Target, the valyl-tRNA synthetase tRNA-binding arm domain-containing protein: MPTGSPKQKVEELLGRRDAIKGEIKRAQAEYEKFSAQNLSVEVREAKADIARLQQRLQQIETALAKLKKYW
Starting template, a nanobody numbered sequentially along its chain: QVQLQESGGGLVQAGGSLRLSCAASAALRNIDDMGWYRQAPGKERAAAAAAYSFGGTFAADSVKGRFTISRDNAKNTVYLQMNSLKPEDTAVYYCAALKLSSGVYFYWGQGTQVTVSS

Structure prediction before any mutation:
């Protein structure tokens, strides 16, 4: 059942945005650690993770912009 | 119409385990995020874990290391393995799905009760 008032959607999306920002910060810290250790496979994997998380963050920010009159 | 069907809740002793499942109907296509929220008595509903369509996951700090989320995109299903359960994990657990591609759509299950006794 699709649900949620526009305000509820905004609240849930803001929570998701914050969670993803935290995940990006953790992935960036891992990238720095692996890069300092010259662990090339782990560096490549961390960069891919960051890119995917950044893309989802942009989708959420775009969705929030569509709902801006409710927040 | 039911678009998310949860199963696996129940009563369990502290330290025990439960596995929750949530199947989304085939009509609910291209789900970006699937996950679990929980609402304890007197508290607001909060995200517990989520699985992204690209394979990454999120877990709230309060459950990291104890809860494992997995997602089968082909079956449109998400699973939550809950280990080392504590009384504070007692809540109604809601399956949720988020679609972002053509608008913002949240879908919620009916909820399943998880009760952890000490």
């Amino acid at each position: 059942m699709p649900t949620g008032s526009p305000k509820q959607k905004v609240e849930e999306l803001l929570g998701r945005r914050d969670a993803i920002k935290g995940e990006i910060k953790r992935a960036q810290a891992e990238y720095e650690k692996f890069s300092a250790q010259n662990l090339s496979v782990e560096v490549r994997e961390a960069k891919a993770d960051i890119a995917r998380l950044q893309q989802r963050l942009q989708q959420i920010e775009t969705a929030l912009a569509k709902l801006k009159k409710y927040w | 119409q039911v678009q998310l069907q949860e199963s696996g809740g129940g009563l369990v002793q502290a330290g025990g385990s439960l596995r929750l499942s949530c199947a989304a109907s085939a009509a609910l296509r291209n789900i970006d995020d699937m996950g679990w929220y929980r609402q304890a008595p007197g508290k607001e509903r909060a995200a517990a874990a989520a699985a992204y369509s690209f394979g990454g996951t999120f877990a709230a700090d309060s459950v990291k290391g104890r809860f494992t989320i997995s997602r089968d995109n082909a079956k449109n299903t998400v699973y939550l393995q809950m280990n080392s359960l504590k009384p504070e994990d007692t809540a109604v657990y809601y399956c949720a799905a988020l679609k972002l591609s053509s608008g913002v759509y949240f879908y919620w299950g009916q909820g399943t009760q998880v009760t952890v006794s000490s």

Structures and binding verdicts alike are computed: each verdict is a prediction drawn from a modelled interface, not a measurement.

## V104I

The first candidate carries one substitution, V104I, in CDR3. In the template, V104 makes a backbone hydrogen bond to the target's K9 and lies against K9, L13, A63 and L67.

The modelled interface is essentially unchanged, so the template stays as it was. I104 keeps the backbone bond and the contacts with K9, A63 and L67, but not the one with L13. Swapping one greasy, branched side chain for a slightly larger one probably changes too little to matter.

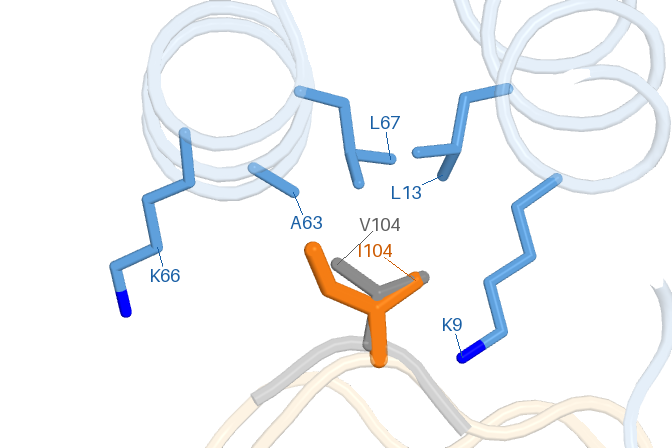
V104I, with the old side chain in gray, the new one in orange and the target's K9, L13, A63, K66 and L67 in blue. These views use one predicted model apiece and draw its polar contacts as dashes; the text counts only contacts that most of the models share.

## D32W + L98I

This candidate pairs a CDR1 substitution, D32W, with a CDR3 substitution, L98I. D32 forms a salt bridge with the target's R56 and also bonds to it through its backbone. L98 makes only slight contact with the target's L13.

Together the two are predicted to diminish binding greatly, and the template is kept. Neither new residue is placed reliably. Tryptophan has no negative charge to offer R56, which may contribute, but the pair can't show which substitution does the harm.

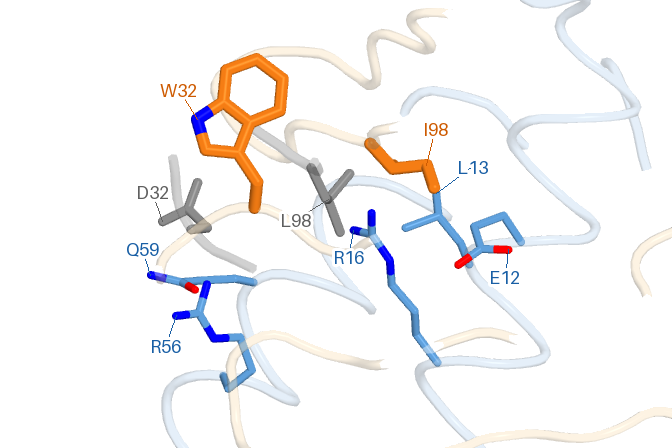
D32W and L98I, shown with the target's E12, L13, R16, R56 and Q59.

## F54Y

F54, in CDR2, rests against the target's R52, L53 and R56. The substitution F54Y keeps the aromatic ring and adds a hydroxyl group.

The modelled interface deteriorates severely, and F54 stays in the template. Y54 has no dependable modelled position, so there are no new contacts to read. The added polar group may be poorly tolerated where the ring meets L53, though that is only an inference.

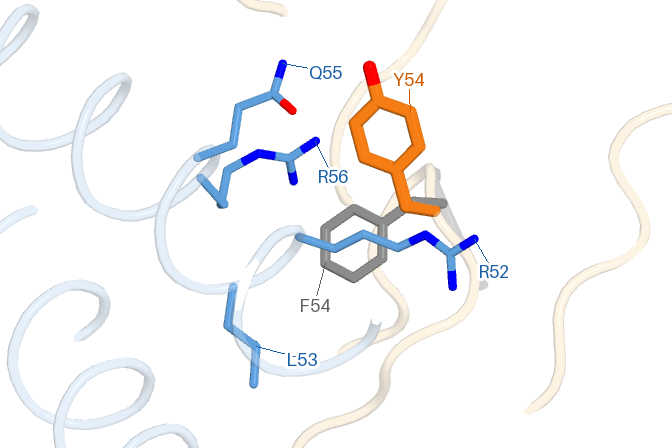
F54Y laid onto the earlier design's pose, with the target's R52, L53, Q55 and R56.

## F58V

F58 is also in CDR2, where it covers the target's A19 and E23. The substitution F58V replaces its ring with a small aliphatic side chain.

This candidate is predicted to bind far more weakly, so the template does not change. The model gives V58 no credible placement. Valine is much smaller than phenylalanine, and the likely cost is lost contact surface.

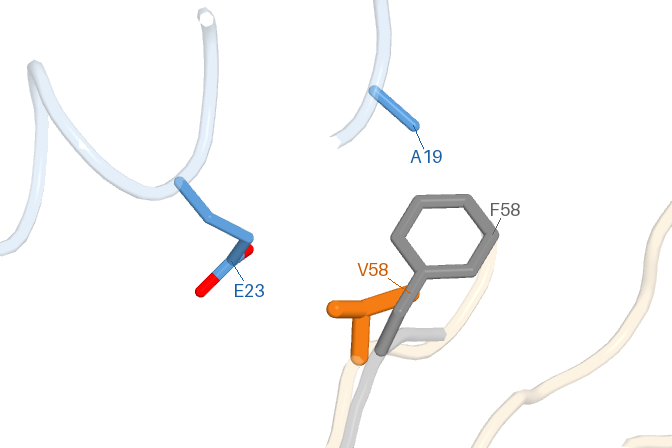
F58V, shown with the target's A19 and E23.

## D33P

D33, in CDR1, forms salt bridges with two target arginines, R16 and R56, and also lies against R16. The substitution is D33P.

The change is predicted to diminish binding by a large margin, and D33 is retained. P33 cannot be positioned with confidence. Proline carries no charge, so it cannot replace the salt bridges, which is the simplest likely reason.

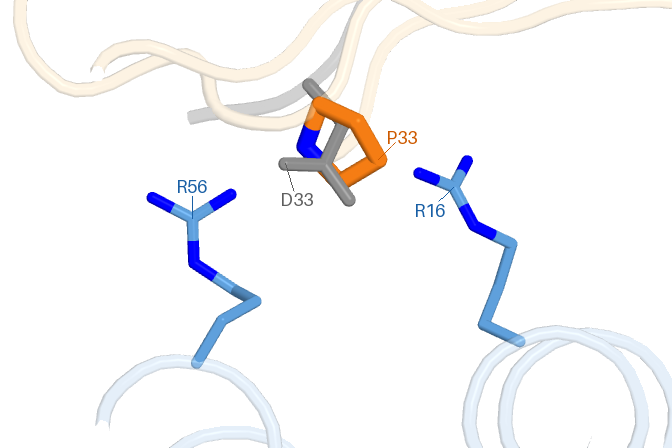
D33P laid onto the earlier design's pose, with the target's R16 and R56.

## L100E + Y107F

Both substitutions fall in CDR3. L100 makes light contact with the target's L13, R56, Q59, I60 and A63, while Y107 sits against the target's P2. L100E introduces a negative charge, and Y107F removes a hydroxyl group.

For this pair the modelled interface is far worse, and neither substitution is carried forward. Neither new residue has a trustworthy position. A charge beside L13, I60 and A63 is a plausible problem, but the two effects cannot be separated.

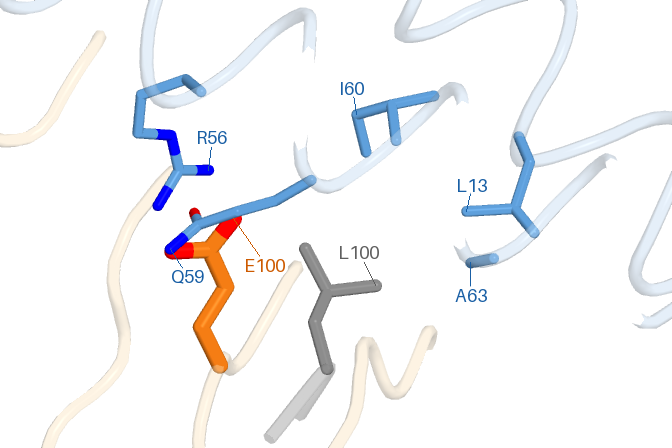
L100E, shown with the target's L13, R56, Q59, I60 and A63.

## F106W

F106, in CDR3, shares a backbone-to-backbone hydrogen bond with the target's T3, and its side chain lies against K9, E12 and L13. The substitution F106W keeps the aromatic character but enlarges the side chain.

Predicted binding falls sharply, leaving the template intact. No reliable placement emerges for W106. The extra bulk may not fit here, although the model shows no contacts that would confirm it.

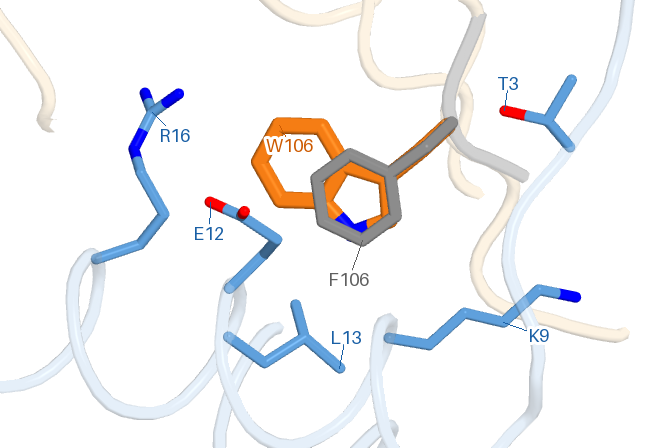
F106W laid onto the earlier design's pose, with the target's T3, K9, E12, L13 and R16.

## V104M + Y107D

Two CDR3 positions come up again, this time together. V104 still has its backbone bond to the target's K9 and its contacts with K9, L13, A63 and L67; Y107 still touches P2. The substitutions are V104M and Y107D.

The combination is predicted to diminish binding, plainly though not as drastically as some others, and the template stands. Neither residue is placed with confidence. Losing the aromatic ring at 107 may matter, but the flexible methionine could equally be responsible.

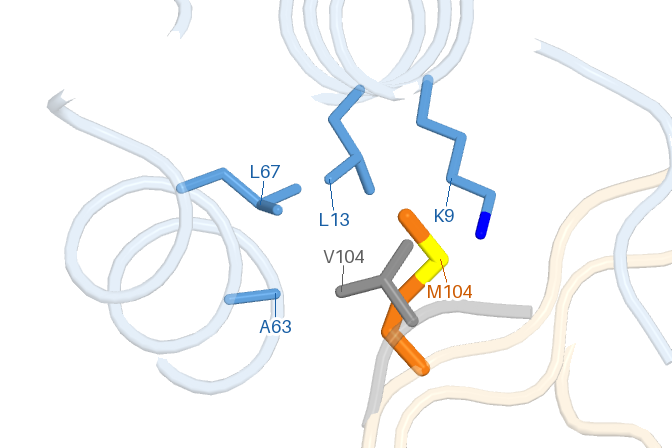
V104M, shown with the target's K9, L13, A63 and L67.

## V104P

Here position 104 changes alone, from valine to proline. The residue being replaced has the same backbone bond to the target's K9 and the same contacts with K9, L13, A63 and L67.

This candidate is predicted to boost binding, and V104P enters the template. Curiously, P104 itself only grazes K9. The gains lie elsewhere: Y52 hydrogen-bonds to the target's R16, L100 reaches I60 and Y105 reaches L13, while F106 gives up K9. Proline's rigidity may favor a more useful loop shape, an inference from these indirect changes.

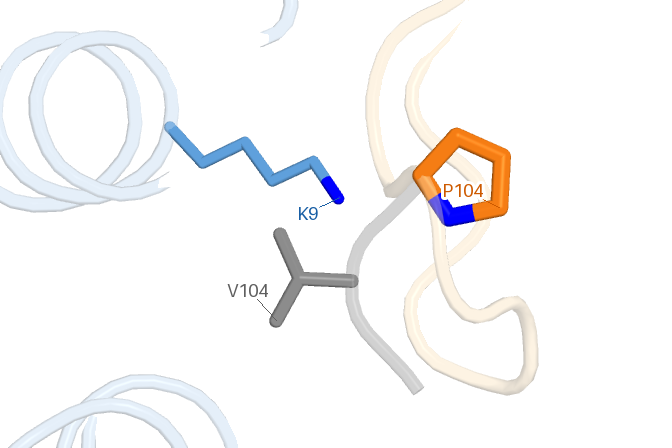
V104P, with the old binder laid onto the new pose and the target's K9 drawn.

## S53D

S53, in CDR2, hydrogen-bonds to the target's R56. The substitution S53D puts a negative charge at that position.

The modelled interface collapses, and S53 remains in the template. Charge alone would suggest a good match between aspartate and arginine, yet D53 finds no convincing position. The contacts do not explain why.

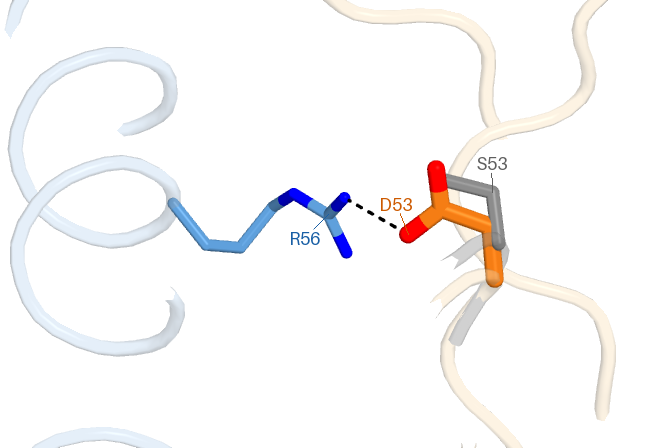
S53D, shown with the target's R56.

## Y105H

Y105, in CDR3, rests against the target's L13, A63 and L67. The substitution Y105H exchanges it for a smaller, more polar ring.

Predicted binding barely moves, so the template keeps Y105. H105 holds no lasting contact with the target, but P104 now makes a backbone hydrogen bond to K9 and touches L13 and A63. Y52 loses L53, and F106 loses R16. These gains and losses probably offset one another.

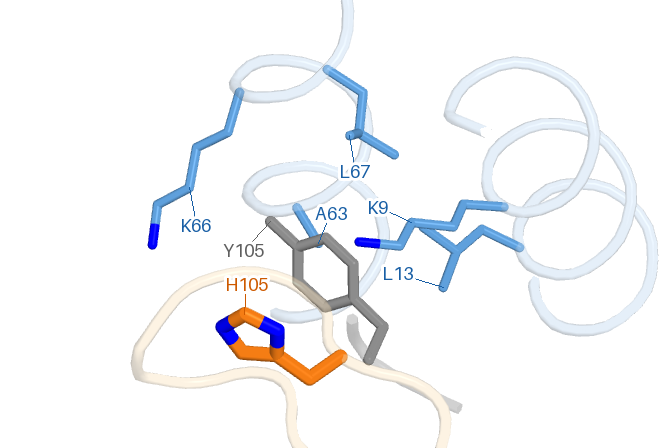
Y105H, shown with the target's K9, L13, A63, K66 and L67.

## F58L + P104V

This candidate combines F58L in CDR2 with P104V in CDR3, the latter restoring the starting residue. In the current template, F58 lies against the target's E23, and P104 touches K9 only lightly.

The pair is predicted to weaken binding greatly, and both template residues stay. Neither replacement is confidently placed. Leucine lacks the aromatic ring of F58, a possible cause, but the reversal at 104 is mixed into the same result.

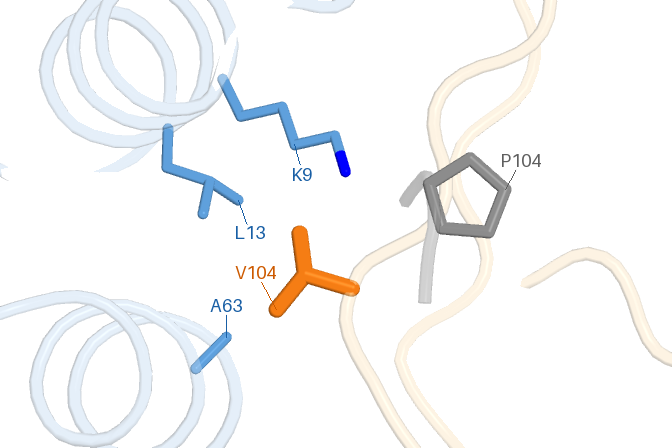
P104V laid onto the earlier design's pose, with the target's K9, L13 and A63.

## D33L + F106L

D33 in CDR1 bridges the target's R16 and R56 by charge, and F106 in CDR3 covers E12, L13 and R16. Both become leucine in this candidate.

The modelled interface deteriorates heavily, and the template is unchanged. The model commits to no position for either leucine. Leucine cannot form D33's salt bridges, which likely hurts, but how much F106L adds is unknown.

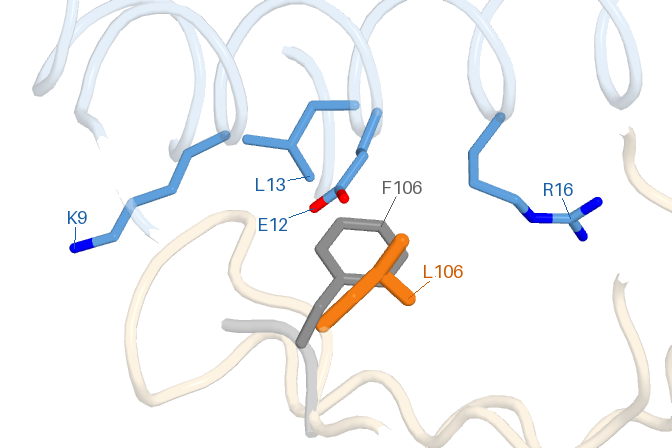
F106L laid onto the earlier design's pose, with the target's K9, E12, L13 and R16.

## Y52H + S53D

Two neighbors in CDR2 change together. Y52 hydrogen-bonds to the target's R16 and E23 and lies against I20, E23 and L53; S53 hydrogen-bonds to R56. The substitutions are Y52H and S53D.

Predicted binding improves, and both substitutions join the template. H52 hydrogen-bonds to E23 and R56 and keeps its contact with E23 and L53, while D53 forms a salt bridge with R56. Y105 loses L13. Opposite charges suit D53 and R56, but S53D fared badly alone, so the benefit seems to depend on the pairing. Y52H was not tried by itself.

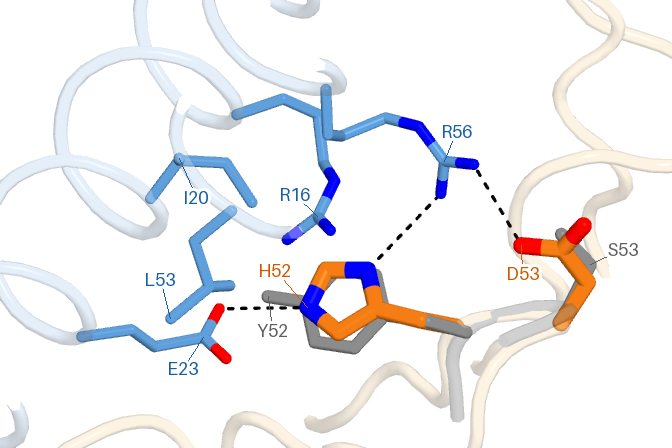
Y52H and S53D, shown with the target's R16, I20, E23, L53 and R56.

## L98F

L98, in CDR3, makes marginal contact with the target's L13 and R16. The substitution L98F gives it a larger, aromatic side chain.

Binding is predicted to be far weaker, and L98 is kept. F98 does gain firm contact with L13 and R16, but the whole pose shifts. D32 loses its backbone bond to R56, H52 loses its bond to R56, and F58 trades A19 for R26, even as Y105 gains K9 and L13. The added bulk may be what displaces the binder.

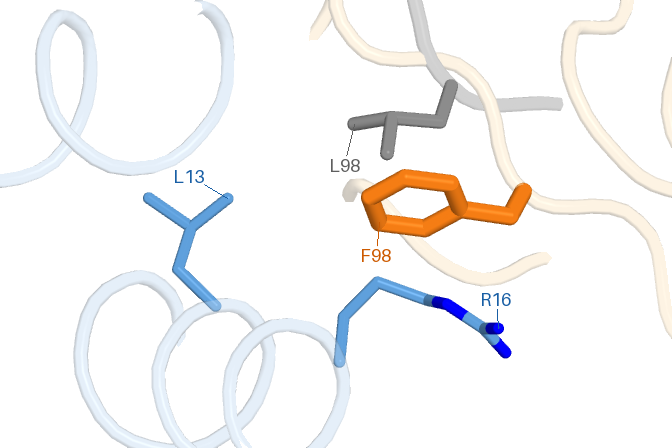
L98F, shown with the target's L13 and R16.

## F58W

Position 58 in CDR2 changes once more, now to tryptophan. In the template, F58 lies against the target's A19.

The substitution is predicted to boost binding, and F58W is carried forward. W58 covers both A19 and E23, though H52 gives up its hydrogen bond to R56. The larger aromatic surface is the likely advantage.

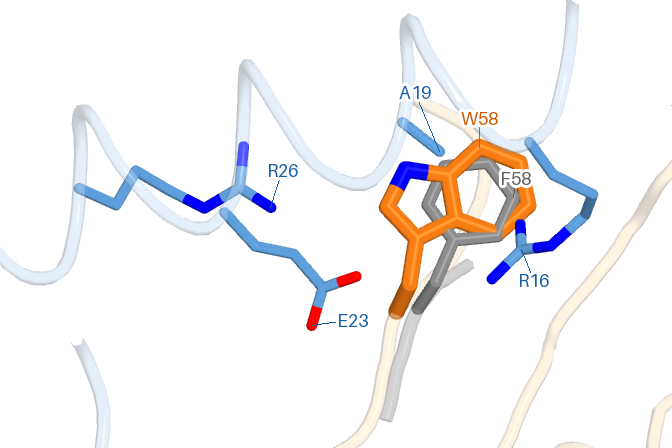
F58W, shown with the target's R16, A19, E23 and R26.

## The overall best

The last template is the overall best, carrying Y52H, S53D, F58W and V104P. Its interface is predicted to be far better than the starting one.

Final sequence: QVQLQESGGGLVQAGGSLRLSCAASAALRNIDDMGWYRQAPGKERAAAAAAHDFGGTWAADSVKGRFTISRDNAKNTVYLQMNSLKPEDTAVYYCAALKLSSGPYFYWGQGTQVTVSS

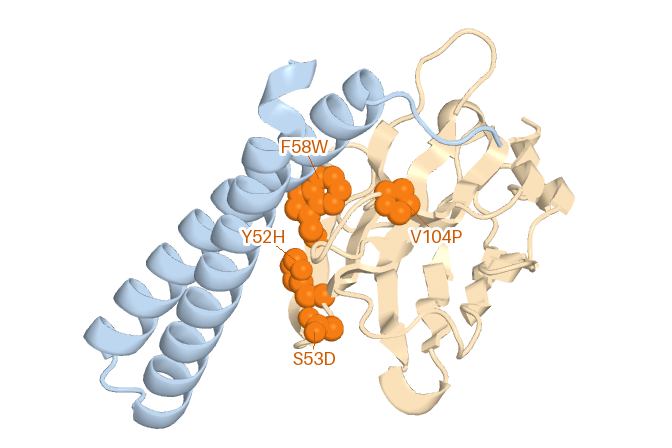
The whole final complex, with the target in pale blue, the binder in pale orange and the side chains that differ from the start as orange spheres.

## What this target wants from a binder

The predictions favor negative charge facing the target's arginines. D33 bridges R16 and R56, and both uncharged replacements fared badly, though one came with a second change. D32 also pairs with R56. D53 helps only alongside H52, so it should not be treated as a safe substitution by itself.

In CDR2, the predictions favor aromatic side chains at 54 and 58. Position 54 wants phenylalanine over tyrosine. Position 58 favors tryptophan, while valine does poorly and leucine failed only in a pair.

In CDR3, proline is favored at 104, isoleucine is neutral there, and methionine remains unresolved. F106 is best left alone: tryptophan is predicted to be harmful, and leucine was tested only in company. L98 should not become phenylalanine. L100 suits its greasy surroundings near I60, so a charge there looks risky, though that too rests on a paired test. Position 105 seems more forgiving, since histidine costs little.

Above all, the predictions caution against judging a substitution by its own contacts: P104 makes few and helps, while F98 makes more and hurts.